Engineer: The target is a DeoR family transcriptional regulator from Clostridioides.

Target sequence: MLPQERYEKILSILKSDNIIKINDIVQMFDISIETARRDLAHMESIGLLKRVYGGAIPVIASSVELNYVKRKKINSNDKKQIAIKCSEFINTNDTIFMDTGTTVLEVSKNLKDKKNLTVITNSILVANELMNTNIKVYVLGGYLRETEGSFSGPLTLSAIEQFNVDKAILGAGGITLENGISDYHLEEALVRKKMIERSRKSIVVVEPPKFGINSFASVAPIEHIDTIITSASIDHNIIIEFSQKGIPLVIADN

Starting nanobody, numbered sequentially: QVQLQESGGGLVQAGGSLRLSCTTSGLTFSRYNLSWFRQAPGEEREFVGAIFSVGSLTDYADSVKGRFTISRDNAKNTFYLQMNSLKTEDTAVYYCAAGESVSLEKAEFLDYWGQGTQVTVSS

In silico complex, binder last:
């Protein structure tokens, strides 16, 4: 059995039972105790669980980051469709902020043909994607969070204040009608909030699972967002709710 | 160039039925949501119902729910409003409109409008 297949089964048990014991892992997968410990150590190091004496428990509460393994594999076509739709809102001669996140990174892959585009980003990954293009890029430095490749903190916030841009292209950790846009990480939420404040229009690109989530750090009320772009797999009840509230939700082509 | 054109309006007796059509051109049909609005003399334009670009999802104003049905024919780039059990208060000019966002109840989010078709329901 591949390690990835073991990890998925361990996470399934944690979801249902809230705990898994190392001896159960050994018996379930017919592996050594050393292999089971290595699996749990690796899974903890990438944020999938927390080790405890004799086993593991789920990572807890509203600050929980997305499962890295699932995030990388799930909805890759949805990210591409959202990104293509988002690029249609970006015009020749625009100056834009670009946030961090896997969906925003996918947007950056669709900008190479935009004339006279200027991008200001706090993402090393976005900056790297735009290297060797005709796009002008400013990188907002500061404290580097290596897991996302993003800069944040006082230096980043101060740098944002140097700019007034046409649009901000942002991700989100969660979105609800009641509490608006939220994020898992406070320092990234503060960067997003400042980007909204310094742009004429804000565009949030967000995958369907983020709807209904109110994450740890507040970014902005829903009425401060000019356009929200998601994929066609979104729950139809959300479409009705956003329609009735007059929220500018756009569904990318499937 | 995007164009929307309503047809099928006319005079009908209360309790009767009427079918409106909205023919579109210049739209990428999969990108746009359609909304029907109506405006009685001296009144503001009001939302009637919508069909979204996602599947066959529809939504209706309370005043017409259960009596009116919206459908689409993708091959003909045409949307329909089937109006049954008509009442005198349904008398209005009916407009079709299209927008990219799902905010189809608010006129300001609709990018394109038809010229309107008169529906008159006599008692």
């Amino acid at each position: 059995m591949l390690p990835q297949e073991r990890y998925e089964k361990i996470l399934s048990i944690l979801k249902s039972d809230n705990i898994i014991k190392i001896n159960d892992i050994v018996q379930m997968f017919d592996i050594s105790i050393e292999t089971a410990r290595r699996d749990l150590a690796h899974m903890e190091s990438i944020g999938l669980l927390k080790r405890v004496y004799g086993g593991a428990i789920p990572v807890i509460a509203s600050s929980v980051e997305l499962n890295y393994v699932k995030r990388k594999k799930i909805n890759s076509n949805d990210k591409k469709q959202i990104a293509i739709k988002c690029s249609e809102f970006i015009n020749t001669n625009d100056t834009i902020f670009m946030d961090t996140g896997t969906t925003v990174l996918e947007v950056s892959k669709n900008l190479k043909d935009k004339k006279n585009l200027t991008v200001i980003t706090n993402s090393i990954l976005v900056a790297n994607e735009l290297m060797n293009t005709n796009i002008k890029v400013y990188v907002l430095g500061g404290y580097l969070r290596e897991t996302e490749g993003s800069f944040s903190g006082p230096l980043t916030l101060s740098a944002i204040e140097q700019f007034n841009v046409d649009k901000a292209i942002l991700g989100a950790g969660g979105i609800t009608l009641e509490n608006g846009i939220s994020d898992y990480h406070l320092e990234e939420a503060l960067v997003r909030k400042k980007m909204i404040e310094r742009s004429r229009k804000s565009i949030v690109v967000v995958e369907p699972p983020k709807f209904g989530i109110n994450s740890f750090a507040s970014v902005a009320p829903i009425e401060h967002i000019d356009t929200i772009i998601t994929s066609a797999s979104i729950d139809h009840n959300i479409i009705i709710e956003f329609s009735q509230k007059g929220i500018p939700l756009v569904i990318a082509d499937n | 160039q995007v164009q929307l054109q309503e047809s099928g309006g006319g005079l009908v007796q209360a309790g009767g039925s009427l079918r409106l059509s909205c023919t579109t051109s210049g739209l990428t049909f999969s990108r746009y949501n359609l909304s029907w609005f109506r405006q009685a003399p001296g009144e503001e334009r009001e939302f009637v119902g919508a069909i979204f670009s996602v599947g066959s999802l529809t939504d209706y104003a309370d005043s017409v729910k259960g009596r009116f049905t919206i459908s689409r024919d993708n091959a003909k780039n045409t949307f329909y409003l089937q109006m049954n059990s008509l009442k005198t208060e349904d008398t209005a000019v009916y407009y079709c409109a299209a927008g990219e966002s799902v905010s189809l109840e608010k006129a300001e989010f609709l990018d394109y409008w038809g010229q309107g078709t008169q529906v008159t329901v006599s008692s």

Analyst: All structures and binding effects here are model predictions, not experimental findings.

Engineer: The first trial changes the binder's CDR3: serine 101 to glycine and serine 103 to asparagine. Ser101 rests on target Pro248, while Ser103 hydrogen-bonds to the backbone of target Gly246 and Ile247. Is affinity gained or lost?

Analyst: Predicted affinity falls sharply, and no reliable pose emerges. Glycine may loosen the loop, or asparagine may crowd the target's backbone.

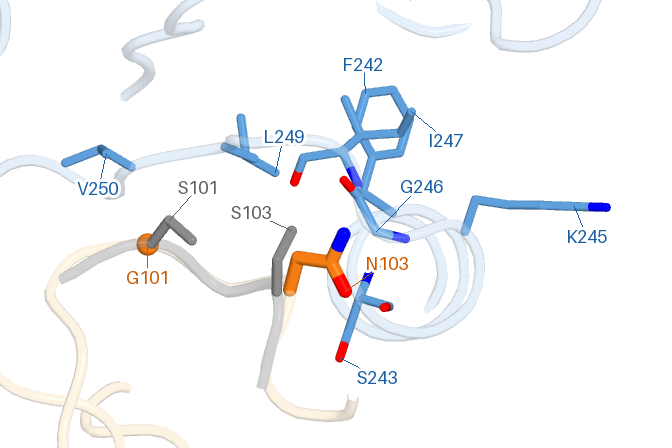
Serine 101 to glycine and serine 103 to asparagine, overlaid on the earlier pose near Gly246 and Ile247, with old side chains gray, new ones orange and target residues blue. In every panel, a dashed line is a polar contact in that particular model; the description keeps to bonds found in a majority of the models.

Engineer: Next come aspartate 59 to glutamate in CDR2 and glutamate 100 to histidine in CDR3. Asp59 touches target Ile240 and hydrogen-bonds to Gln244; Glu100 forms a salt bridge with target Lys85 near the like-charged Glu88. What happens to binding?

Analyst: It probably deteriorates. His100 meets target Phe89 and Val250 but loses the salt bridge, and Glu59 hardly engages. Binder Leu57 and Glu105 also lose contacts, which together may outweigh the new packing.

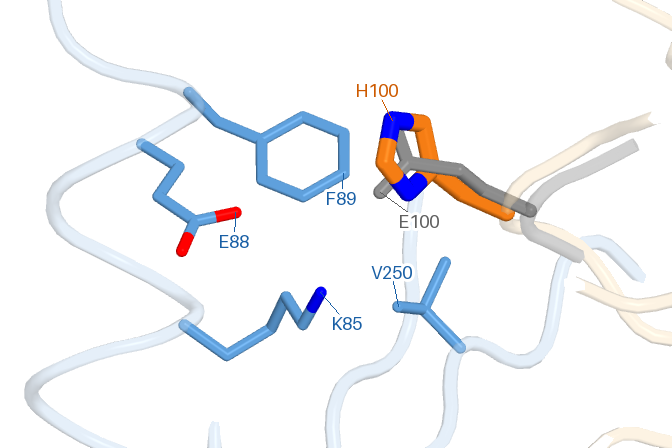
Glutamate 100 to histidine, with target Lys85, Glu88, Phe89 and Val250.

Engineer: Take serine 30 to phenylalanine in CDR1 and phenylalanine 109 to tryptophan in CDR3. Ser30 grazes target Asp253, and Phe109 brushes target Gly246 and Pro248. How does this variant bind?

Analyst: Far more weakly than the current lead, in the prediction, with no settled pose. Such faint original contacts don't explain the drop.

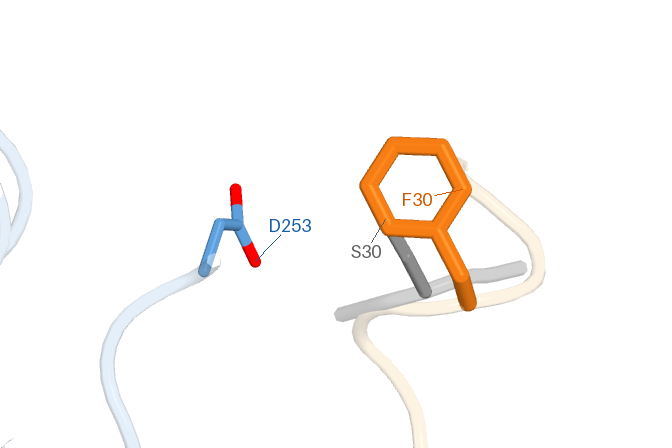
Serine 30 to phenylalanine, overlaid on the earlier pose beside target Asp253.

Engineer: Now glutamate 100 to glutamine, at the salt bridge to target Lys85, with glutamate 108 to arginine, a CDR3 position without steady contact. Is that an upgrade?

Analyst: It's a predicted sideways move, so the current lead stays. Gln100 hydrogen-bonds to target Lys85 and touches Val250, while Arg108 finds no lasting partner. Binder Asp59 and Ser103 each lose a hydrogen bond, so gains and losses may cancel.

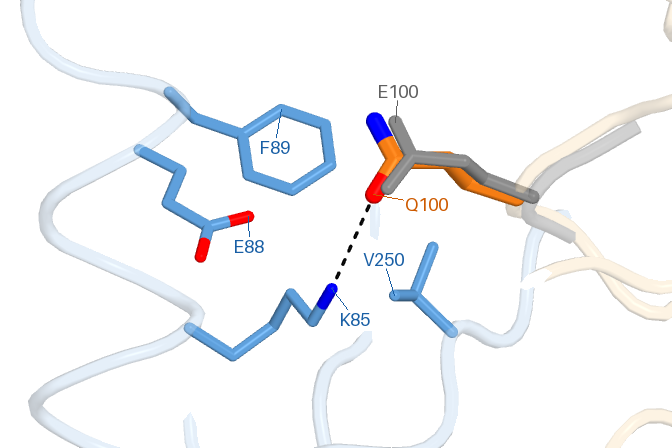
Glutamate 100 to glutamine, with target Lys85, Glu88, Phe89 and Val250.

Engineer: Consider phenylalanine 52 to methionine and phenylalanine 109 to isoleucine. Phe52, in CDR2, lies against target Ile239, Ile240 and Ser243; Phe109 skims target Pro248. Does affinity rise or fall?

Analyst: The prediction is a steep fall, without a dependable pose. Flexible methionine may cover that helix less well than a flat ring, though Ile109 could also contribute.

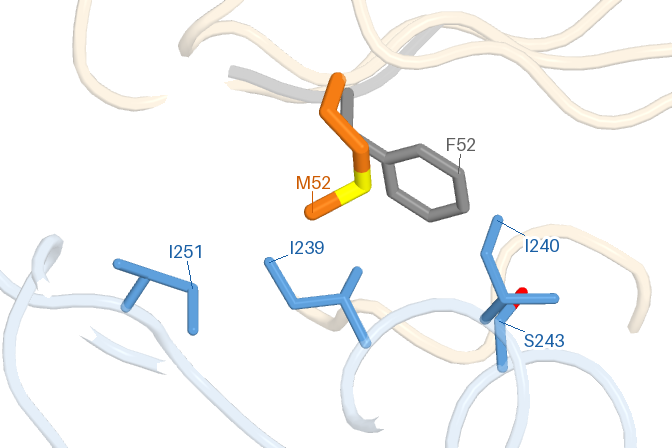
Phenylalanine 52 to methionine, overlaid on the earlier pose by target Ile239, Ile240 and Ser243.

Engineer: Valine 54 to leucine comes with serine 103 to glutamate. CDR2's Val54 nestles against target His236, Ile239 and Ile251, and Ser103 bonds to the target's loop backbone. What becomes of binding?

Analyst: It probably deteriorates badly, and the placement is uncertain. Leucine may overfill its spot, or glutamate may put bulk and charge against backbone carbonyls.

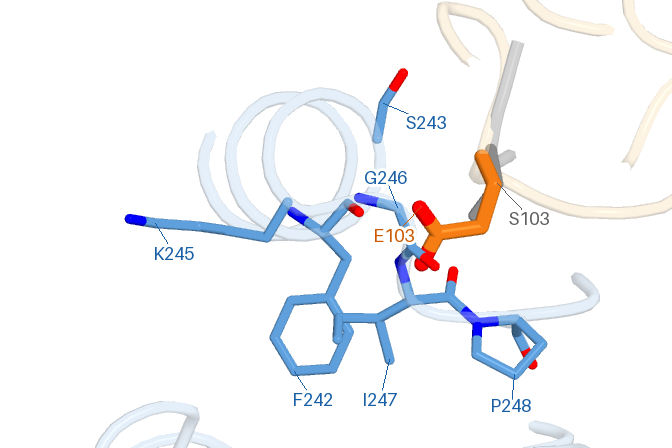
Serine 103 to glutamate, overlaid on the earlier pose near target Gly246 and Ile247.

Engineer: Then valine 102 to serine and serine 103 to tyrosine. Ser103 adjoins target Gly246. CDR3's Val102 contacts target Ile239, Phe242, Ser243, Leu249 and Ile251, with backbone hydrogen bonds to Ser243 and Leu249. How does it compare?

Analyst: Modelled binding is much weaker, with no convincing pose. Serine likely leaves a greasy pocket underfilled, and tyrosine may not fit next door.

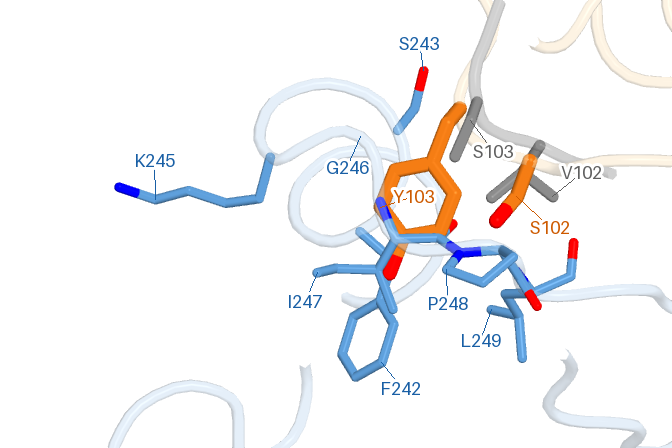
Valine 102 to serine and serine 103 to tyrosine, overlaid on the earlier pose by target Phe242, Gly246 and Leu249.

Engineer: Are phenylalanine 52 to lysine and lysine 106 to serine an upgrade? Phe52 covers target Ile239 and Ile240, and CDR3's Lys106 leans on target Gly246.

Analyst: No, they're a large predicted downgrade, lacking a clear pose. A charge against two isoleucines is plausibly costly, and shortening Lys106 may remove a contact too.

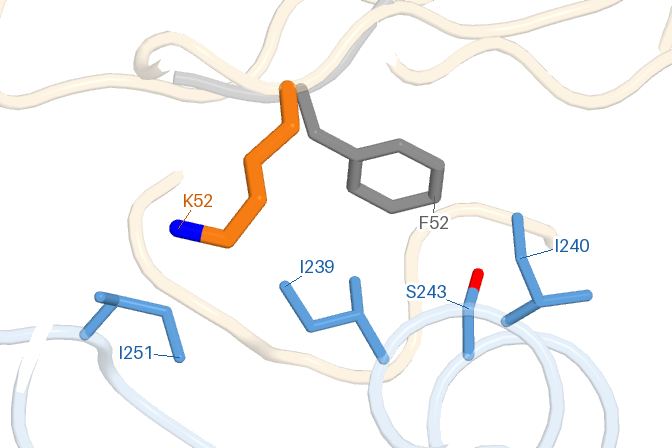
Phenylalanine 52 to lysine, overlaid on the earlier pose by target Ile239 and Ile240.

Engineer: Next are arginine 31 to tyrosine in CDR1 and leucine 57 to serine in CDR2. Arg31 forms a salt bridge with target Glu88, close to Lys85; Leu57 contacts target His236, Ile239 and Ile240. Gain or loss?

Analyst: A heavy loss is predicted, and no trustworthy pose appears. Giving up both a charge pair and hydrophobic cover could account for it.

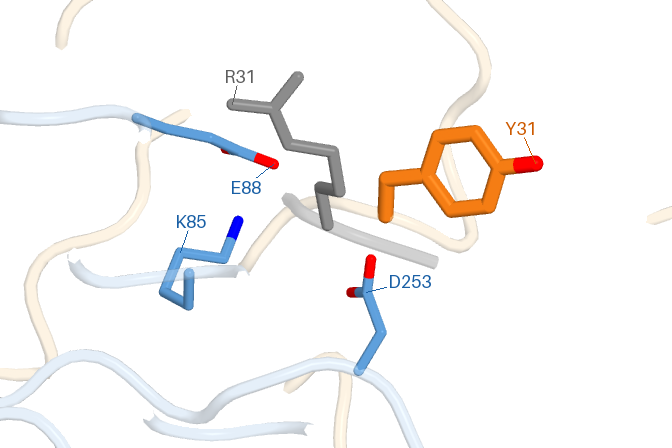
Arginine 31 to tyrosine, overlaid on the earlier pose with target Lys85, Glu88 and Asp253.

Engineer: This trial pairs serine 53 to glutamine with glutamate 100 to glutamine. CDR2's Ser53 has no steady contact, and Glu100 sits by target Lys85 and Glu88. What happens to binding?

Analyst: It probably improves, and this becomes the current lead. Gln53 reaches target Asp253 with a hydrogen bond. Gln100 bonds to target Lys85 and packs against Phe89 and Val250, presumably escaping repulsion from Glu88. Binder Asp59 loses its contacts and Ser103 one hydrogen bond. Gln100 was level when paired with Arg108, which hints that Gln53 helps but doesn't prove it.

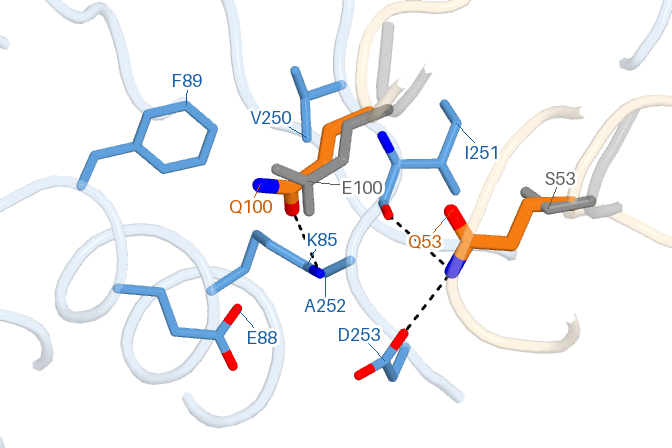
Serine 53 to glutamine and glutamate 100 to glutamine, with target Lys85, Phe89, Val250 and Asp253.

Engineer: On that design, take arginine 31 to histidine and leucine 57 to tryptophan. Arg31 now pairs with both target Glu88 and Asp253, while Leu57 still spans target His236, Ile239 and Ile240. How does it bind?

Analyst: Much more weakly, by prediction. His31 touches and hydrogen-bonds to target Asp253 but forms neither salt bridge. Trp57 meets only target Ile240, suggesting the big ring sits poorly on the helix.

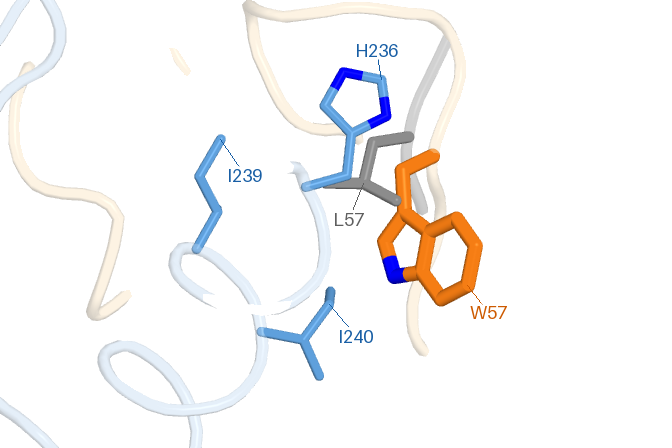
Leucine 57 to tryptophan, with target His236, Ile239 and Ile240.

Engineer: From those same Arg31 and Leu57 contacts, are arginine 31 to tyrosine and leucine 57 to tyrosine an upgrade?

Analyst: No, the prediction is a severe downgrade with an unresolved pose. Tyrosine can't supply the positive charge the target's acids appear to favor, and may fit awkwardly at 57. The two effects remain entangled.

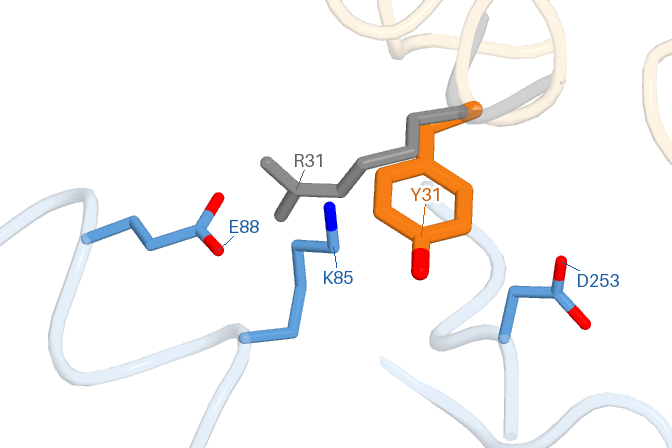
Arginine 31 to tyrosine, with target Lys85, Glu88 and Asp253.

Engineer: What about phenylalanine 52 to leucine and leucine 57 to isoleucine? Both original residues cover target Ile239 and Ile240, with Phe52 also on Ser243 and Leu57 on His236. Does affinity change?

Analyst: Predicted affinity drops. Leu52 only grazes target Ile239, and Ile57 keeps both isoleucines but misses His236. Binder Arg31 also loses its bridge to target Asp253, and binder Val102 its contact with target Phe242. Shape seems to matter as well as hydrophobicity.

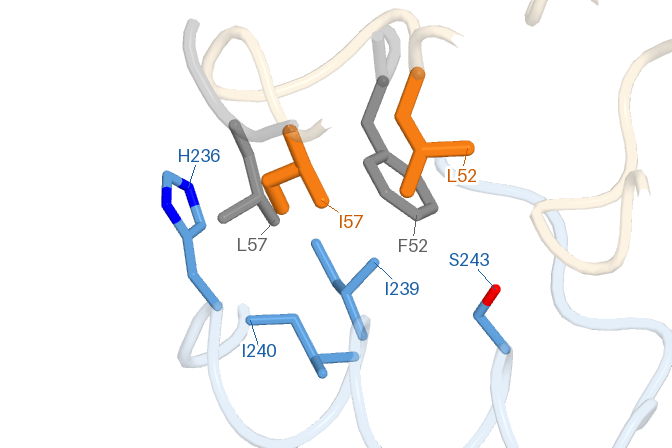
Phenylalanine 52 to leucine and leucine 57 to isoleucine, with target His236, Ile239, Ile240 and Ser243.

Engineer: Now serine 101 to threonine and serine 103 to alanine. In the current lead, Ser101 skims target Ile247 through Val250, and Ser103 touches target Gly246 and bonds to Ile247's backbone. What does that do to binding?

Analyst: It probably improves, and both mutations carry forward. Thr101 packs against target Pro248 and Val250, plausibly through its added methyl. Ala103 stays on target Gly246, so small size may matter more than the hydroxyl. Binder Gln100 gives up target Lys85 and Val250.

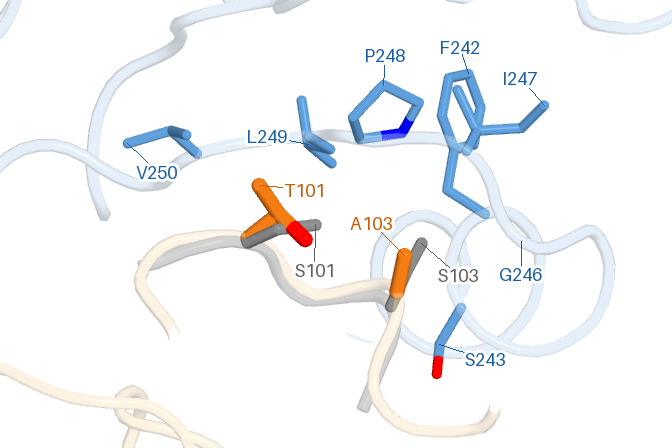
Serine 101 to threonine and serine 103 to alanine, with target Gly246, Pro248 and Val250.

Engineer: Take phenylalanine 52 to tyrosine and alanine 103 to aspartate. Phe52 still lies on target Ile239, Ile240 and Ser243, and Ala103 on target Gly246. How does this compare with the current lead?

Analyst: It is expected to bind far more weakly, and its position is unclear. Burying either the new hydroxyl or the new carboxylate could be costly.

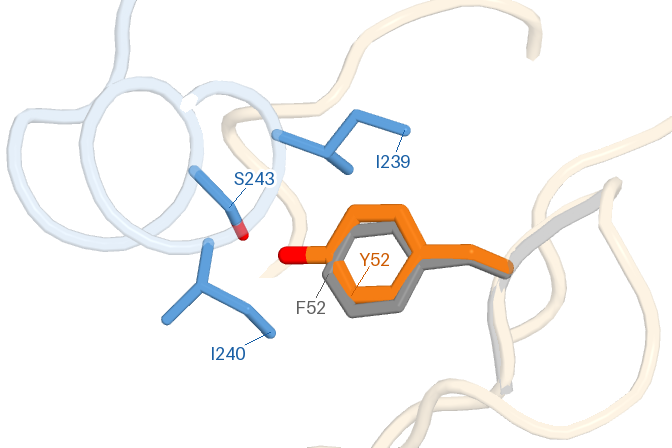
Phenylalanine 52 to tyrosine, overlaid on the earlier pose by target Ile239, Ile240 and Ser243.

Engineer: Are valine 102 to tyrosine and phenylalanine 109 to aspartate an upgrade? Val102 fills the pocket by target Ile239, Phe242 and Leu249, and Phe109 now rests on target Pro248.

Analyst: No, they're a major computed downgrade, with no credible pose. Tyrosine is likely too large for the pocket, and aspartate is a poor partner for proline's nonpolar ring.

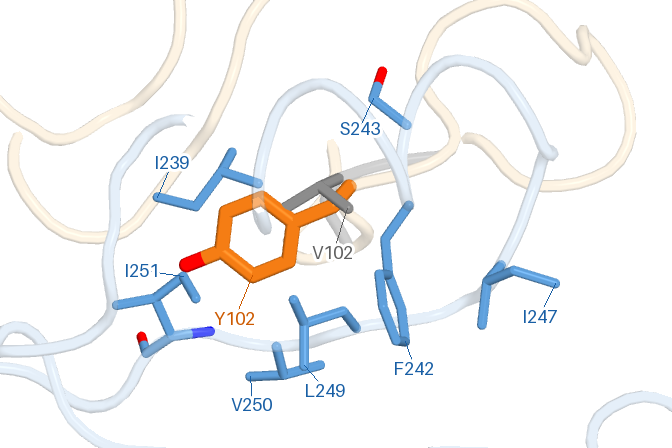
Valine 102 to tyrosine, overlaid on the earlier pose among target Ile239, Phe242 and Leu249.

Engineer: Consider leucine 34 to lysine in CDR1 and leucine 104 to valine in CDR3. Leu34 has no steady target contact, and Leu104 only brushes target Ser243. Is affinity gained or lost?

Analyst: A gain is predicted, making this the current lead. Neither position gains a contact. Binder Asp59 recovers its hydrogen bond to target Gln244, while binder Gln53 loses its bond to target Asp253. The contacts don't explain the gain; a shift in loop shape is possible.

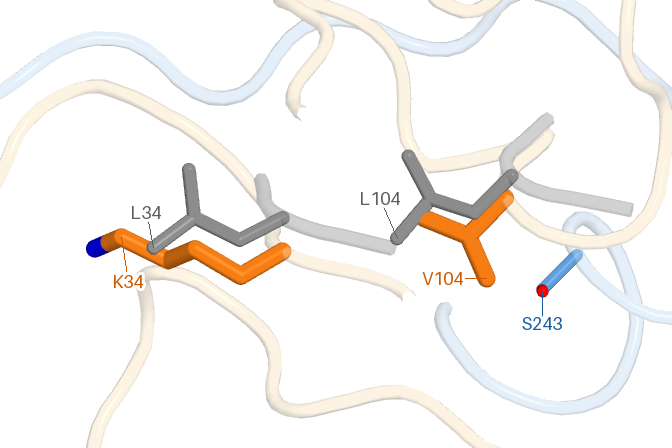
Leucine 34 to lysine and leucine 104 to valine, with target Ser243.

Engineer: Which design is best overall?

Analyst: That one, carrying Lys34, Gln53, Gln100, Thr101, Ala103 and Val104. It is predicted to bind far better than the start, with a confidently modelled interface.

Its sequence: QVQLQESGGGLVQAGGSLRLSCTTSGLTFSRYNKSWFRQAPGEEREFVGAIFQVGSLTDYADSVKGRFTISRDNAKNTFYLQMNSLKTEDTAVYYCAAGQTVAVEKAEFLDYWGQGTQVTVSS

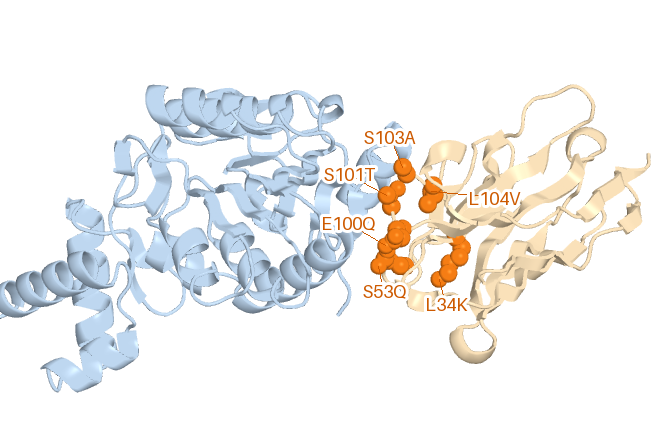
The final complex, target pale blue and binder pale orange, with side chains that differ from the start as orange spheres.

Engineer: What does this target want from a binder?

Analyst: The predictions favor a closely fitted hydrophobic core. Binder Phe52, Val54 and Leu57 cover the target helix around Ile239, while binder Val102 fills the adjacent pocket and pairs its backbone with target Leu249. Beside it, they favor threonine at 101 against target Pro248 and Val250, a small residue at 103 against target Gly246, and Phe109 on target Pro248.

At the rim, they favor binder Arg31 facing target Glu88 and Asp253, Gln53 bonding to the backbone of target Ile251, and Asp59 bonding to target Gln244. They disfavor reshaping the core or adding polarity to it, bulk or charge at 103, and removing the charge at 31. Every trial combines two mutations, so these single-position preferences remain inferences.